Fitting an antibody to a disease resistance protein from Morus notabilis

The surface this antibody Fv covers is made of short helices, a strand and the loops around them, and it mixes hydrophobic side chains with charged ones. It belongs to a disease resistance protein from Morus notabilis. All structures and outcomes here are computed predictions, and none comes from an assay.

Target sequence: MMECVKAGGFQNLKRLAFICLSGLRKVTVEQGAMPQLQELLLEDCKLLEEVPSGVEFLACLNELHIINMGDQLMSKLDPRSQDSDLSRVKHVPKVYIGPRRG

Starting antibody: VH: EVQLQQSGAELVKPGSSVKISCKTSGDTSTYYEMNWVKQSHGKSLEWIGNIISSDGKTRYNQKFKGKATLTVDKSSSTAYIQLNSLTSEDSAVYYCARYWFYLDYGRGGAIDYWGQGTTLTVSS VL: DIVMTQSPASLSASVGDTVTITCRASEFIDDFLTWYQQKQGGSPQLLVYAASNLADAVPSRFSGSGSGTQFSLKINRLQPEDFGTYYCQHSGTESFAFGGGTKLEIK

Predicted complex (target, then binder):
Amino acid sequence: MMECVKAGGFQNLKRLAFICLSGLRKVTVEQGAMPQLQELLLEDCKLLEEVPSGVEFLACLNELHIINMGDQLMSKLDPRSQDSDLSRVKHVPKVYIGPRRG
Amino acid sequence: EVQLQQSGAELVKPGSSVKISCKTSGDTSTYYEMNWVKQSHGKSLEWIGNIISSDGKTRYNQKFKGKATLTVDKSSSTAYIQLNSLTSEDSAVYYCARYWFYLDYGRGGAIDYWGQGTTLTVSS
Amino acid sequence: DIVMTQSPASLSASVGDTVTITCRASEFIDDFLTWYQQKQGGSPQLLVYAASNLADAVPSRFSGSGSGTQFSLKINRLQPEDFGTYYCQHSGTESFAFGGGTKLEIK
Repeated sequence: MMECVKAGGFQNLKRLAFICLSGLRKVTVEQGAMPQLQELLLEDCKLLEEVPSGVEFLACLNELHIINMGDQLMSKLDPRSQDSDLSRVKHVPKVYIGPRRG
Repeated sequence: EVQLQQSGAELVKPGSSVKISCKTSGDTSTYYEMNWVKQSHGKSLEWIGNIISSDGKTRYNQKFKGKATLTVDKSSSTAYIQLNSLTSEDSAVYYCARYWFYLDYGRGGAIDYWGQGTTLTVSS
Repeated sequence: DIVMTQSPASLSASVGDTVTITCRASEFIDDFLTWYQQKQGGSPQLLVYAASNLADAVPSRFSGSGSGTQFSLKINRLQPEDFGTYYCQHSGTESFAFGGGTKLEIK
């Protein structure tokens, strides 16, 4: 399953969550989509292959949580690596990536 | 809660091989690095190497290349270390230890769970 | 390979004391440094990660500090359960390295 948020979509949306979407493989955010988005949660989407394409366009994004995700995504997010996809979210002040906290 | 259960103590003769297992339970995560660590009596911890749970890629401390072979069986959530050509210098406690990288507002990961240890005694 | 130099190798202290253990990396490791506690007869357990973050359920009397090449673990108001051996450790993408350990003994 692939999700695409087109330019002009969700102009007033502040918070978005993708939770337990077992078939979700890709998310694409076109430039100009969700210009007010402040919080993004990705949780238990085990087939998601990468951080959302276009996440770097989300200039108001203040908080990103990537919780209990699958192998393919996590292999790209190692903070020790210079080639990490974390470079695409450097504009986000509050980033959590890891297991579900109790 | 995550638990790492290692196979039992081994008493073996010099020149033989041994395979120690480490089974992960209580965890739905499929991506982590399983580390193996040696602790000789009265000595510090030595890193042997690790194996990435998802694809089986390995990294070795140069000191242990040729001595240790790391494998993983994803279907049983079990990691293995095989130690070859054993000598008395290989007598030690061997730990599996899971490295889970995570980012907590800019701060990285750690070895978060350790197995109980497996004592290996190589005796003539 | 990165070498972690830990000092002191052993330390005697009384309940109630404040102690500090240090760890030096042979090259810059940013804040990718972890502290473990190993009680006699047990496995090492996570204490502090990323130089200064306390692991879950670790008492606030423990604190880690430092970055780059110089790191410290401080234990305030030492309790009986704090005696044991402490290890620093660097986690790199290609290798992991442990310090030599600090044995904290009751005086």

Antibody residues carry H: for the heavy chain or L: for the light chain and are numbered sequentially along each. Residues without a prefix belong to the target. At the start, CDR-H1 and CDR-H2 sit near D71, CDR-H3 reaches from M74 to the strand around I97, and the light chain meets R80. Each candidate is made from, and compared with, the parent sequence, meaning the best design so far.

What happens with H:S54T in CDR-H2 and H:Y102L in CDR-H3? Predicted affinity decreases sharply, and neither edit is kept. In the parent sequence, the serine rests against D71 and the tyrosine only grazes I97 and G98. The candidate has no reliable pose, and the loss cannot be assigned to either edit.

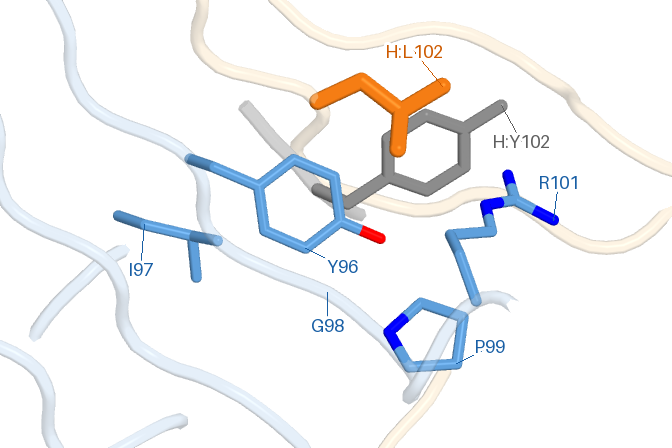
H:Y102L is shown with the old side chain in gray, the new one in orange, and target residues Y96, I97, G98, P99 and R101 in blue. In every panel, a dashed line is a polar contact in that particular model; the text follows the consensus of the predictions, so the two can differ.

How does H:S54L fare alone? It underperforms in silico, so serine stays. The new contacts are uncertain, but leucine is larger and has no hydroxyl, which plausibly makes it a poor neighbor for the charged D71.

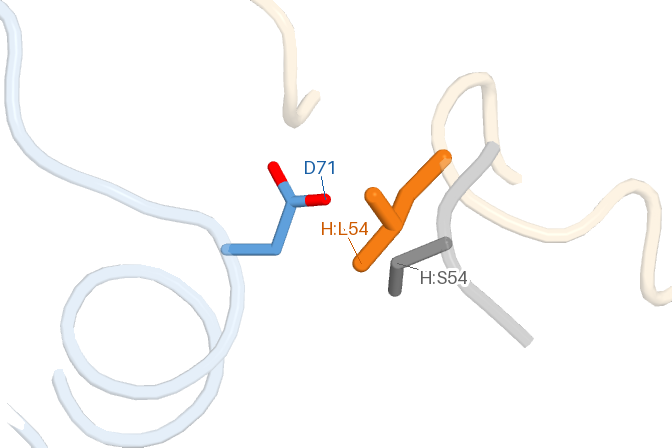
H:S54L is shown beside target residue D71.

What does H:S29P do in CDR-H1? Predicted affinity increases, and this becomes the parent sequence. The serine's hydrogen bond to N68 gives way to proline packing against P99, and the pose shifts. H:Y102 now lies against M74 and L77 and hydrogen bonds to the L77 backbone. Meanwhile H:Y31 loses its backbone hydrogen bond to D71, H:W100 leaves P99 and H:F101 leaves M74. The gain may come from a stiffer loop, the new seating of CDR-H3, or both.

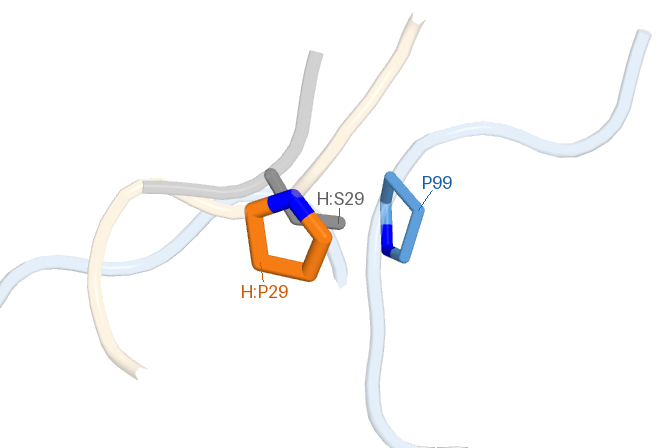
H:S29P is shown by target residue P99, with the old binder laid onto the new pose.

What about H:F101L in CDR-H3? The candidate underperforms badly in silico and is set aside. Phenylalanine lies against D78, whereas the leucine variant cannot be placed with confidence. A flat ring may supply a fit that a branched side chain lacks.

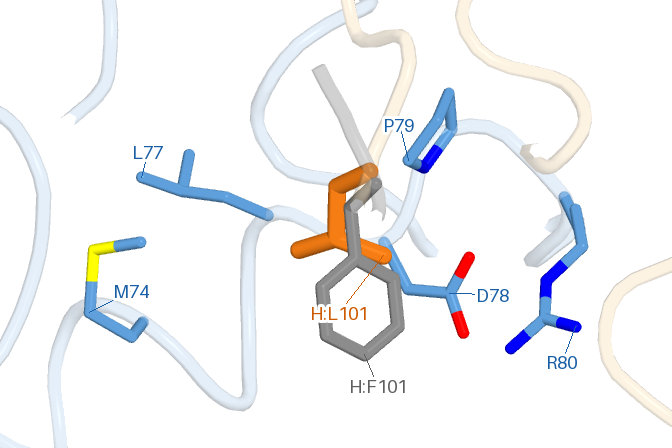
H:F101L, laid onto the earlier pose, is shown with target residues M74 and L77 through R80.

How do H:S54E and H:F101W fare together? Predicted affinity decreases steeply, and the parent sequence stands. H:S54 now hydrogen bonds to D71 and H:F101 touches D78, but the candidate yields no dependable pose. Glutamate could repel D71 and tryptophan could be too bulky, though the pair isolates neither effect.

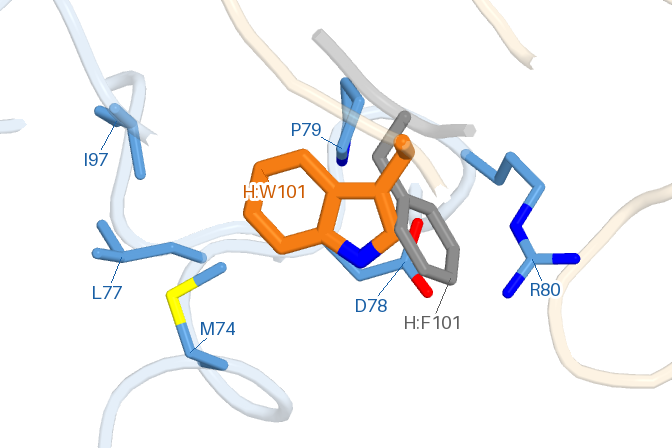
H:F101W is shown among target residues M74, L77 through R80, and I97.

What follows from L:F32Y in CDR-L1? There is a large decrease in predicted affinity, so phenylalanine remains. Its ring contacts P79 and R80. Tyrosine adds only a hydroxyl, which may lack room or a partner here, although no trustworthy pose is available to show it.

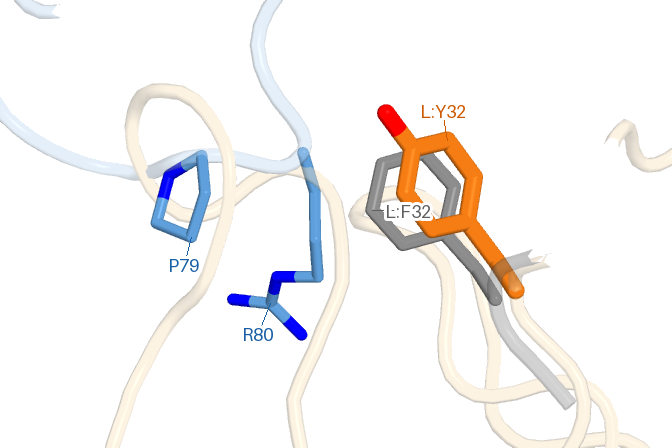
L:F32Y, laid onto the earlier pose, is shown with target residues P79 and R80.

What if H:F101I is paired with L:T93I in CDR-L3? The pair underperforms by a wide margin in silico and is dropped. The original residues touch the same target loop, phenylalanine at D78 and threonine at R80 and S81. The candidate has no settled pose, and losing either the ring or the hydroxyl could matter.

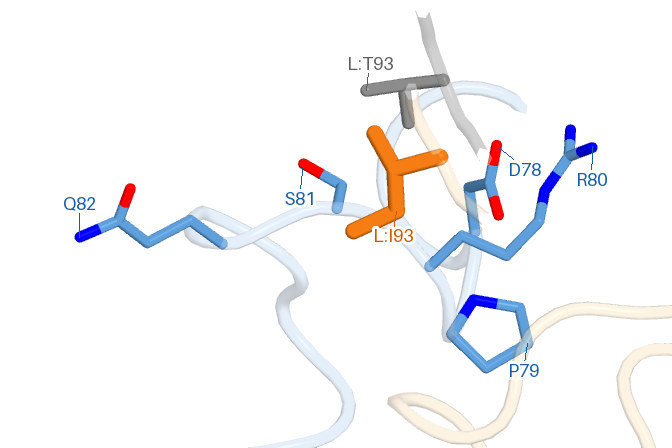
L:T93I, laid onto the earlier pose, is shown with target residues D78 through Q82.

Where does H:Y102K lead? Predicted affinity decreases, and tyrosine is retained. Its ring sits among M74, L77, P79 and I97, while lysine only brushes Y96 and I97. The pose shifts, adding hydrogen bonds from H:T30 to the M69 backbone and from H:Y99 to R80, but taking H:Y105 off Y96. The gains apparently do not make up for vacating a hydrophobic patch, where a charge is costly to bury.

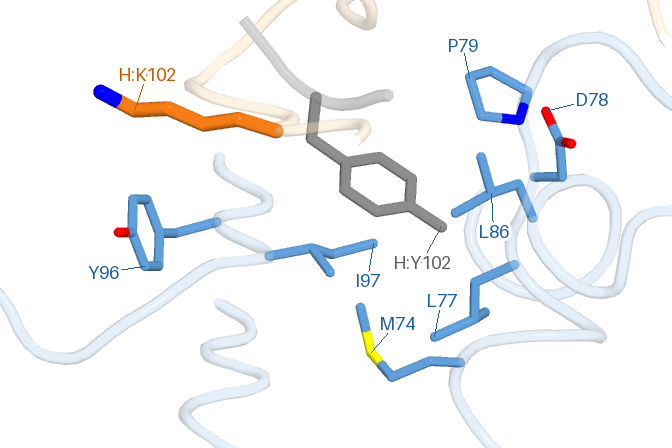
H:Y102K is shown with target residues including M74, L77, P79, Y96 and I97.

What comes of H:F101Y and H:R107I, both in CDR-H3? The candidate greatly underperforms in silico and is not kept. Its pose is unresolved. In the parent sequence, H:F101 touches D78 while H:R107 has no lasting target contact. That casts suspicion on the added hydroxyl, but the arginine could matter indirectly by shaping the loop.

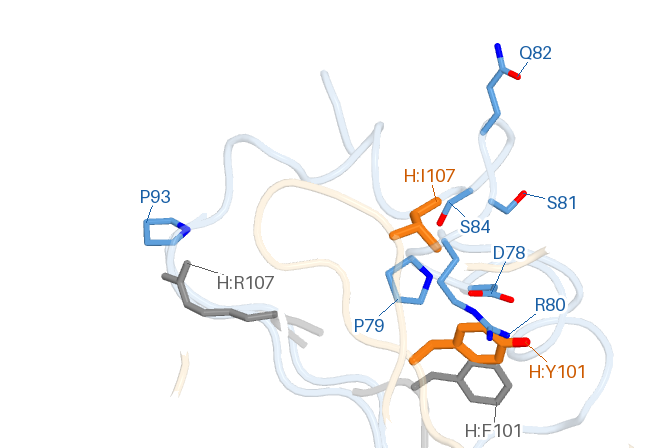
H:F101Y and H:R107I, laid onto the earlier pose, are shown with target residues D78 through Q82, S84 and P93.

How does H:E33W in CDR-H1 compare? It decreases predicted affinity, so glutamate stays. Glutamate forms a salt bridge with R80 but sits near the like charge of D78. Tryptophan contacts both and hydrogen bonds to D78. The pose moves, giving H:D27 a salt bridge to R100 while parting H:S54 from D71, H:Y99 from R80 and H:Y102 from M74. The original contacts seem to be worth more than relief from the repulsion.

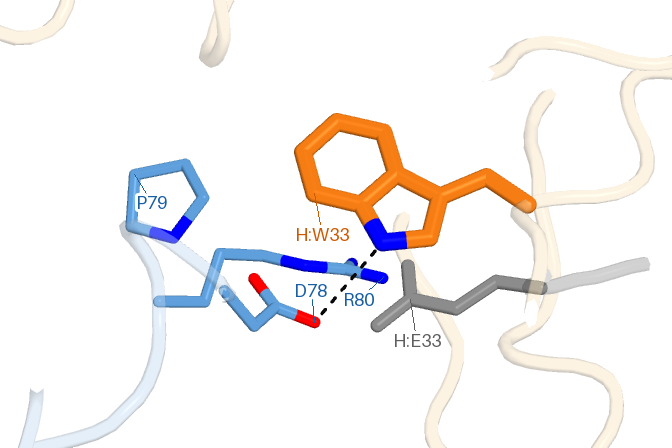
H:E33W is shown with target residues D78, P79 and R80.

What is the effect of L:G92D in CDR-L3? This candidate underperforms in silico and is discarded. The backbone hydrogen bond to R80 survives, but aspartate adds no salt bridge. Elsewhere, H:Y102 loses its hold on M74 and L77, while H:L103 settles against P79 and I97. That rearrangement of CDR-H3 may be the cost.

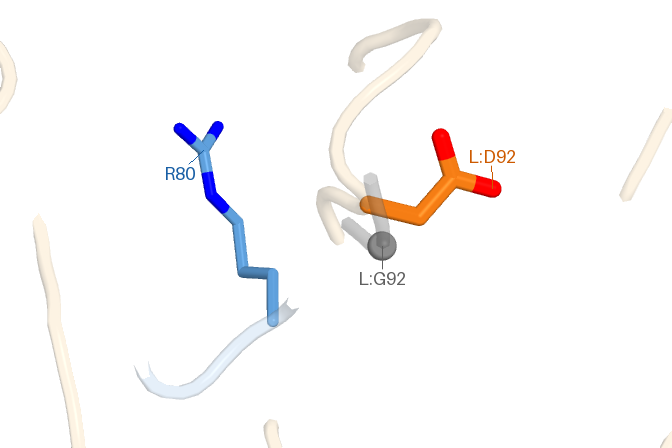
L:G92D is shown beside target residue R80.

And L:G92L at the same position? Predicted affinity decreases greatly, leaving glycine in place. With no credible pose, the fate of the hydrogen bond to R80 is unknown. Since both a charged and a hydrophobic replacement lose ground, glycine's small size or backbone freedom probably matters.

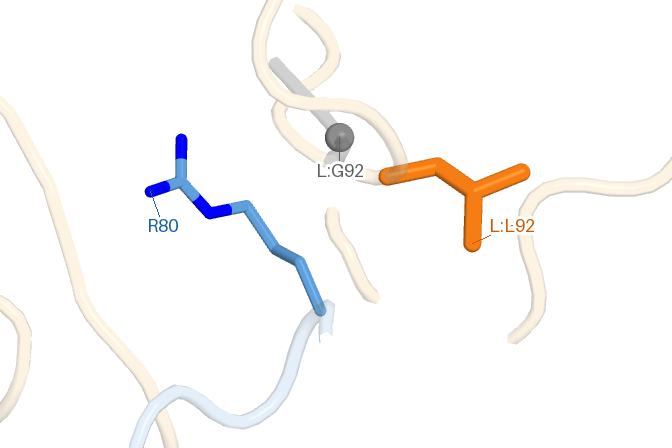
L:G92L is shown beside target residue R80.

What happens when H:S53P in CDR-H2 accompanies L:T93I? In silico, the pair underperforms heavily, and neither is carried forward. The serine has no consistent target contact, the threonine meets R80 and S81, and their replacements cannot be reliably placed. L:T93I has now appeared in two large losses, which is suggestive, but never alone.

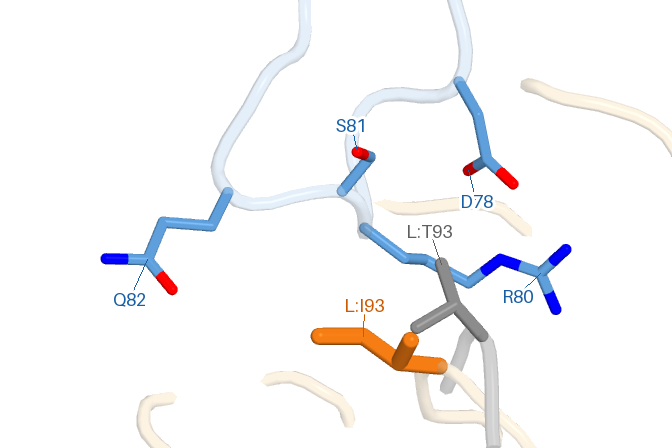
L:T93I, laid onto the earlier pose, is shown with target residues D78, R80, S81 and Q82.

How about H:T30Y in CDR-H1 with L:G92D? Predicted affinity decreases sharply, and the parent sequence is unchanged. The threonine only skims D71, and the glycine backbone bonds to R80. L:G92D alone costs less and keeps a defined pose, which this candidate lacks, so the bulky tyrosine probably adds to the damage.

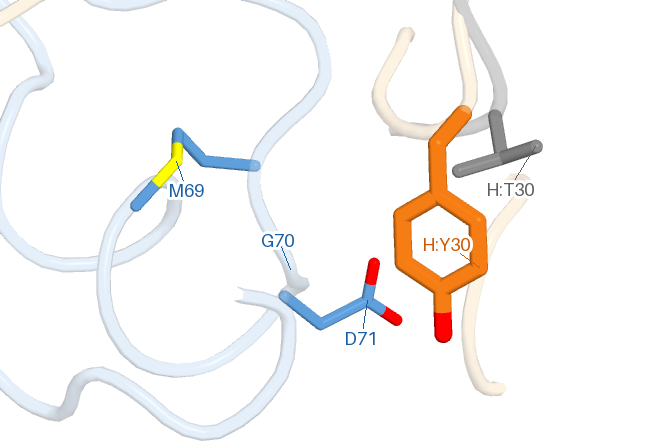
H:T30Y, laid onto the earlier pose, is shown with target residues M69, G70 and D71.

What do H:Y102F and H:D104E do together in CDR-H3? They outperform the parent sequence in silico, and both are carried forward. Phenylalanine keeps the contacts with M74, L77, P79 and I97 while giving up the hydrogen bond to the L77 backbone. Neither H:D104 nor H:E104 holds a steady target contact in this pose. A plain ring may suit the hydrophobic patch better, but neither edit can claim the credit alone.

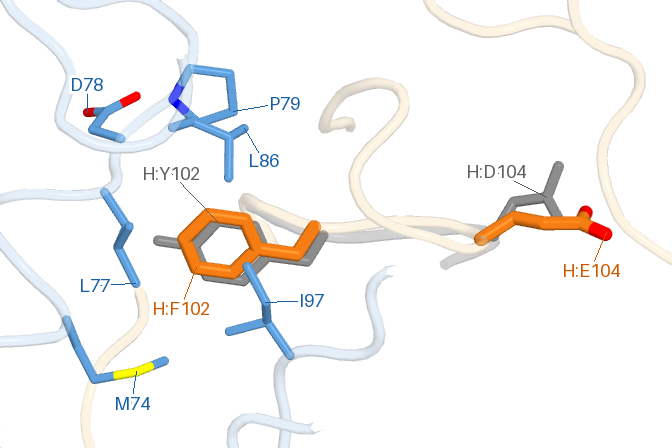
H:Y102F and H:D104E are shown with target residues M74, L77, D78, P79, L86 and I97.

What results from H:F102W with L:T93S? Predicted affinity decreases markedly, and both edits are dropped. Serine still touches R80, as threonine does, but tryptophan leaves the hydrophobic patch and merely grazes I97. In the shifted pose, H:F101 reaches M74, H:P29 leaves P99 and H:S54 loses its hydrogen bond to D71. The larger ring probably does not fit, though the light chain edit may contribute.

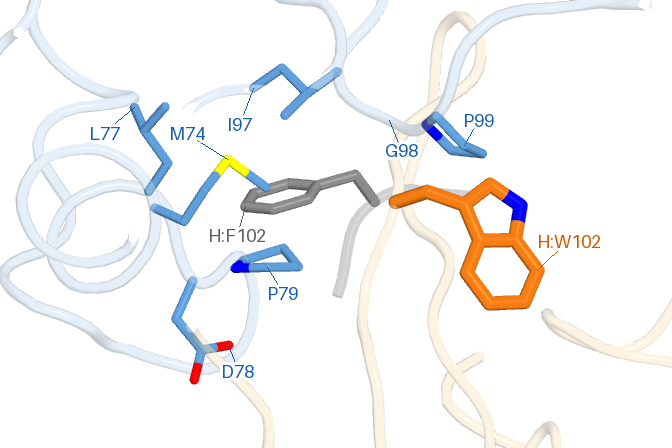
H:F102W is shown with target residues M74, L77 through P79, and I97 through P99.

How does the design respond to H:S53P and H:D55N in CDR-H2? Predicted affinity increases, and the candidate becomes the parent sequence. Neither original residue engages the target steadily, nor does the proline, but asparagine hydrogen bonds to D71. Replacing a negative charge with a hydrogen bond donor plausibly suits that carboxylate. The proline's share is unknown, though it is evidently tolerated in this pairing.

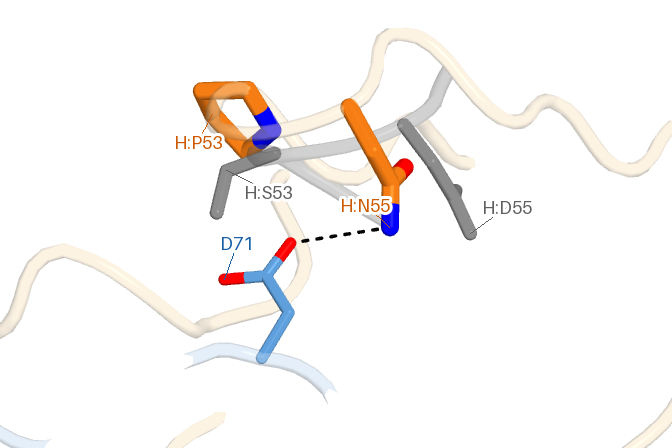
H:D55N and H:S53P are shown with target residue D71.

What about H:F101L combined with L:F32W? The candidate underperforms in silico and is not adopted. Leucine touches D78 and P79 where phenylalanine touches D78 and R80, and tryptophan preserves the light chain's contact with P79 and R80. However, H:W100 loses M74, H:F102 loses L86, and the L:G92 hydrogen bond to R80 disappears. The new shapes seem to unsettle their neighbors.

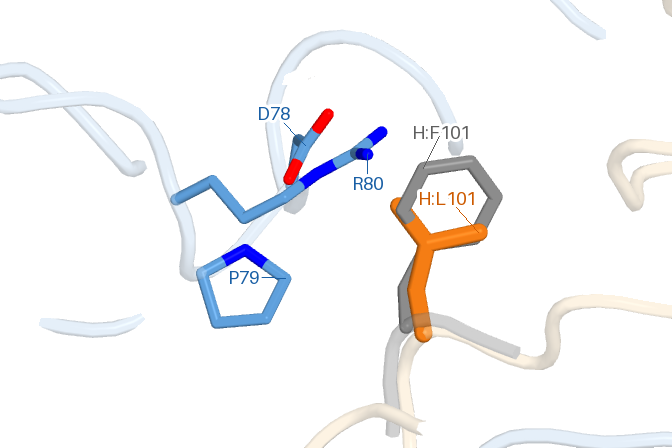
H:F101L is shown with target residues D78, P79 and R80.

The best design overall carries H:S29P, H:S53P, H:D55N, H:Y102F and H:D104E, with the light chain unchanged. It far outperforms the start in silico, and its interface is predicted with moderate confidence.

Final antibody: VH: EVQLQQSGAELVKPGSSVKISCKTSGDTPTYYEMNWVKQSHGKSLEWIGNIIPSNGKTRYNQKFKGKATLTVDKSSSTAYIQLNSLTSEDSAVYYCARYWFFLEYGRGGAIDYWGQGTTLTVSS VL: DIVMTQSPASLSASVGDTVTITCRASEFIDDFLTWYQQKQGGSPQLLVYAASNLADAVPSRFSGSGSGTQFSLKINRLQPEDFGTYYCQHSGTESFAFGGGTKLEIK

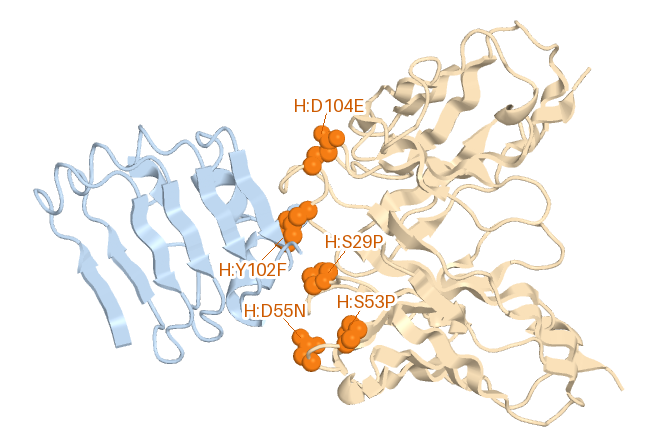
The final complex is shown with the target in pale blue, the binder in pale orange, and side chains that differ from the start as orange spheres.

So what does this target want from a binder? At the hydrophobic patch of M74, L77, P79, L86 and I97, the predictions favor a single aromatic ring, supplied by H:F102. Around it, H:Y31 and H:W100 cover M74, H:Y105 lies along V95 and Y96, and H:P29 meets P99. At D71, they favor small, neutral hydrogen bond donors such as H:S54 and H:N55. Along D78 through R80, they favor keeping the H:E33 salt bridge, the phenylalanines H:F101 and L:F32, and the compact L:G92 and L:T93.

The predictions argue against lysine in the hydrophobic patch, leucine in place of H:S54 or H:F101, tryptophan for H:E33, a hydroxyl on L:F32, and a side chain at L:G92. Less certainly, because the evidence comes from paired edits, they also disfavor an oversized ring in the patch, an acidic or bulky group near D71, other replacements for H:F101, and changes to L:T93.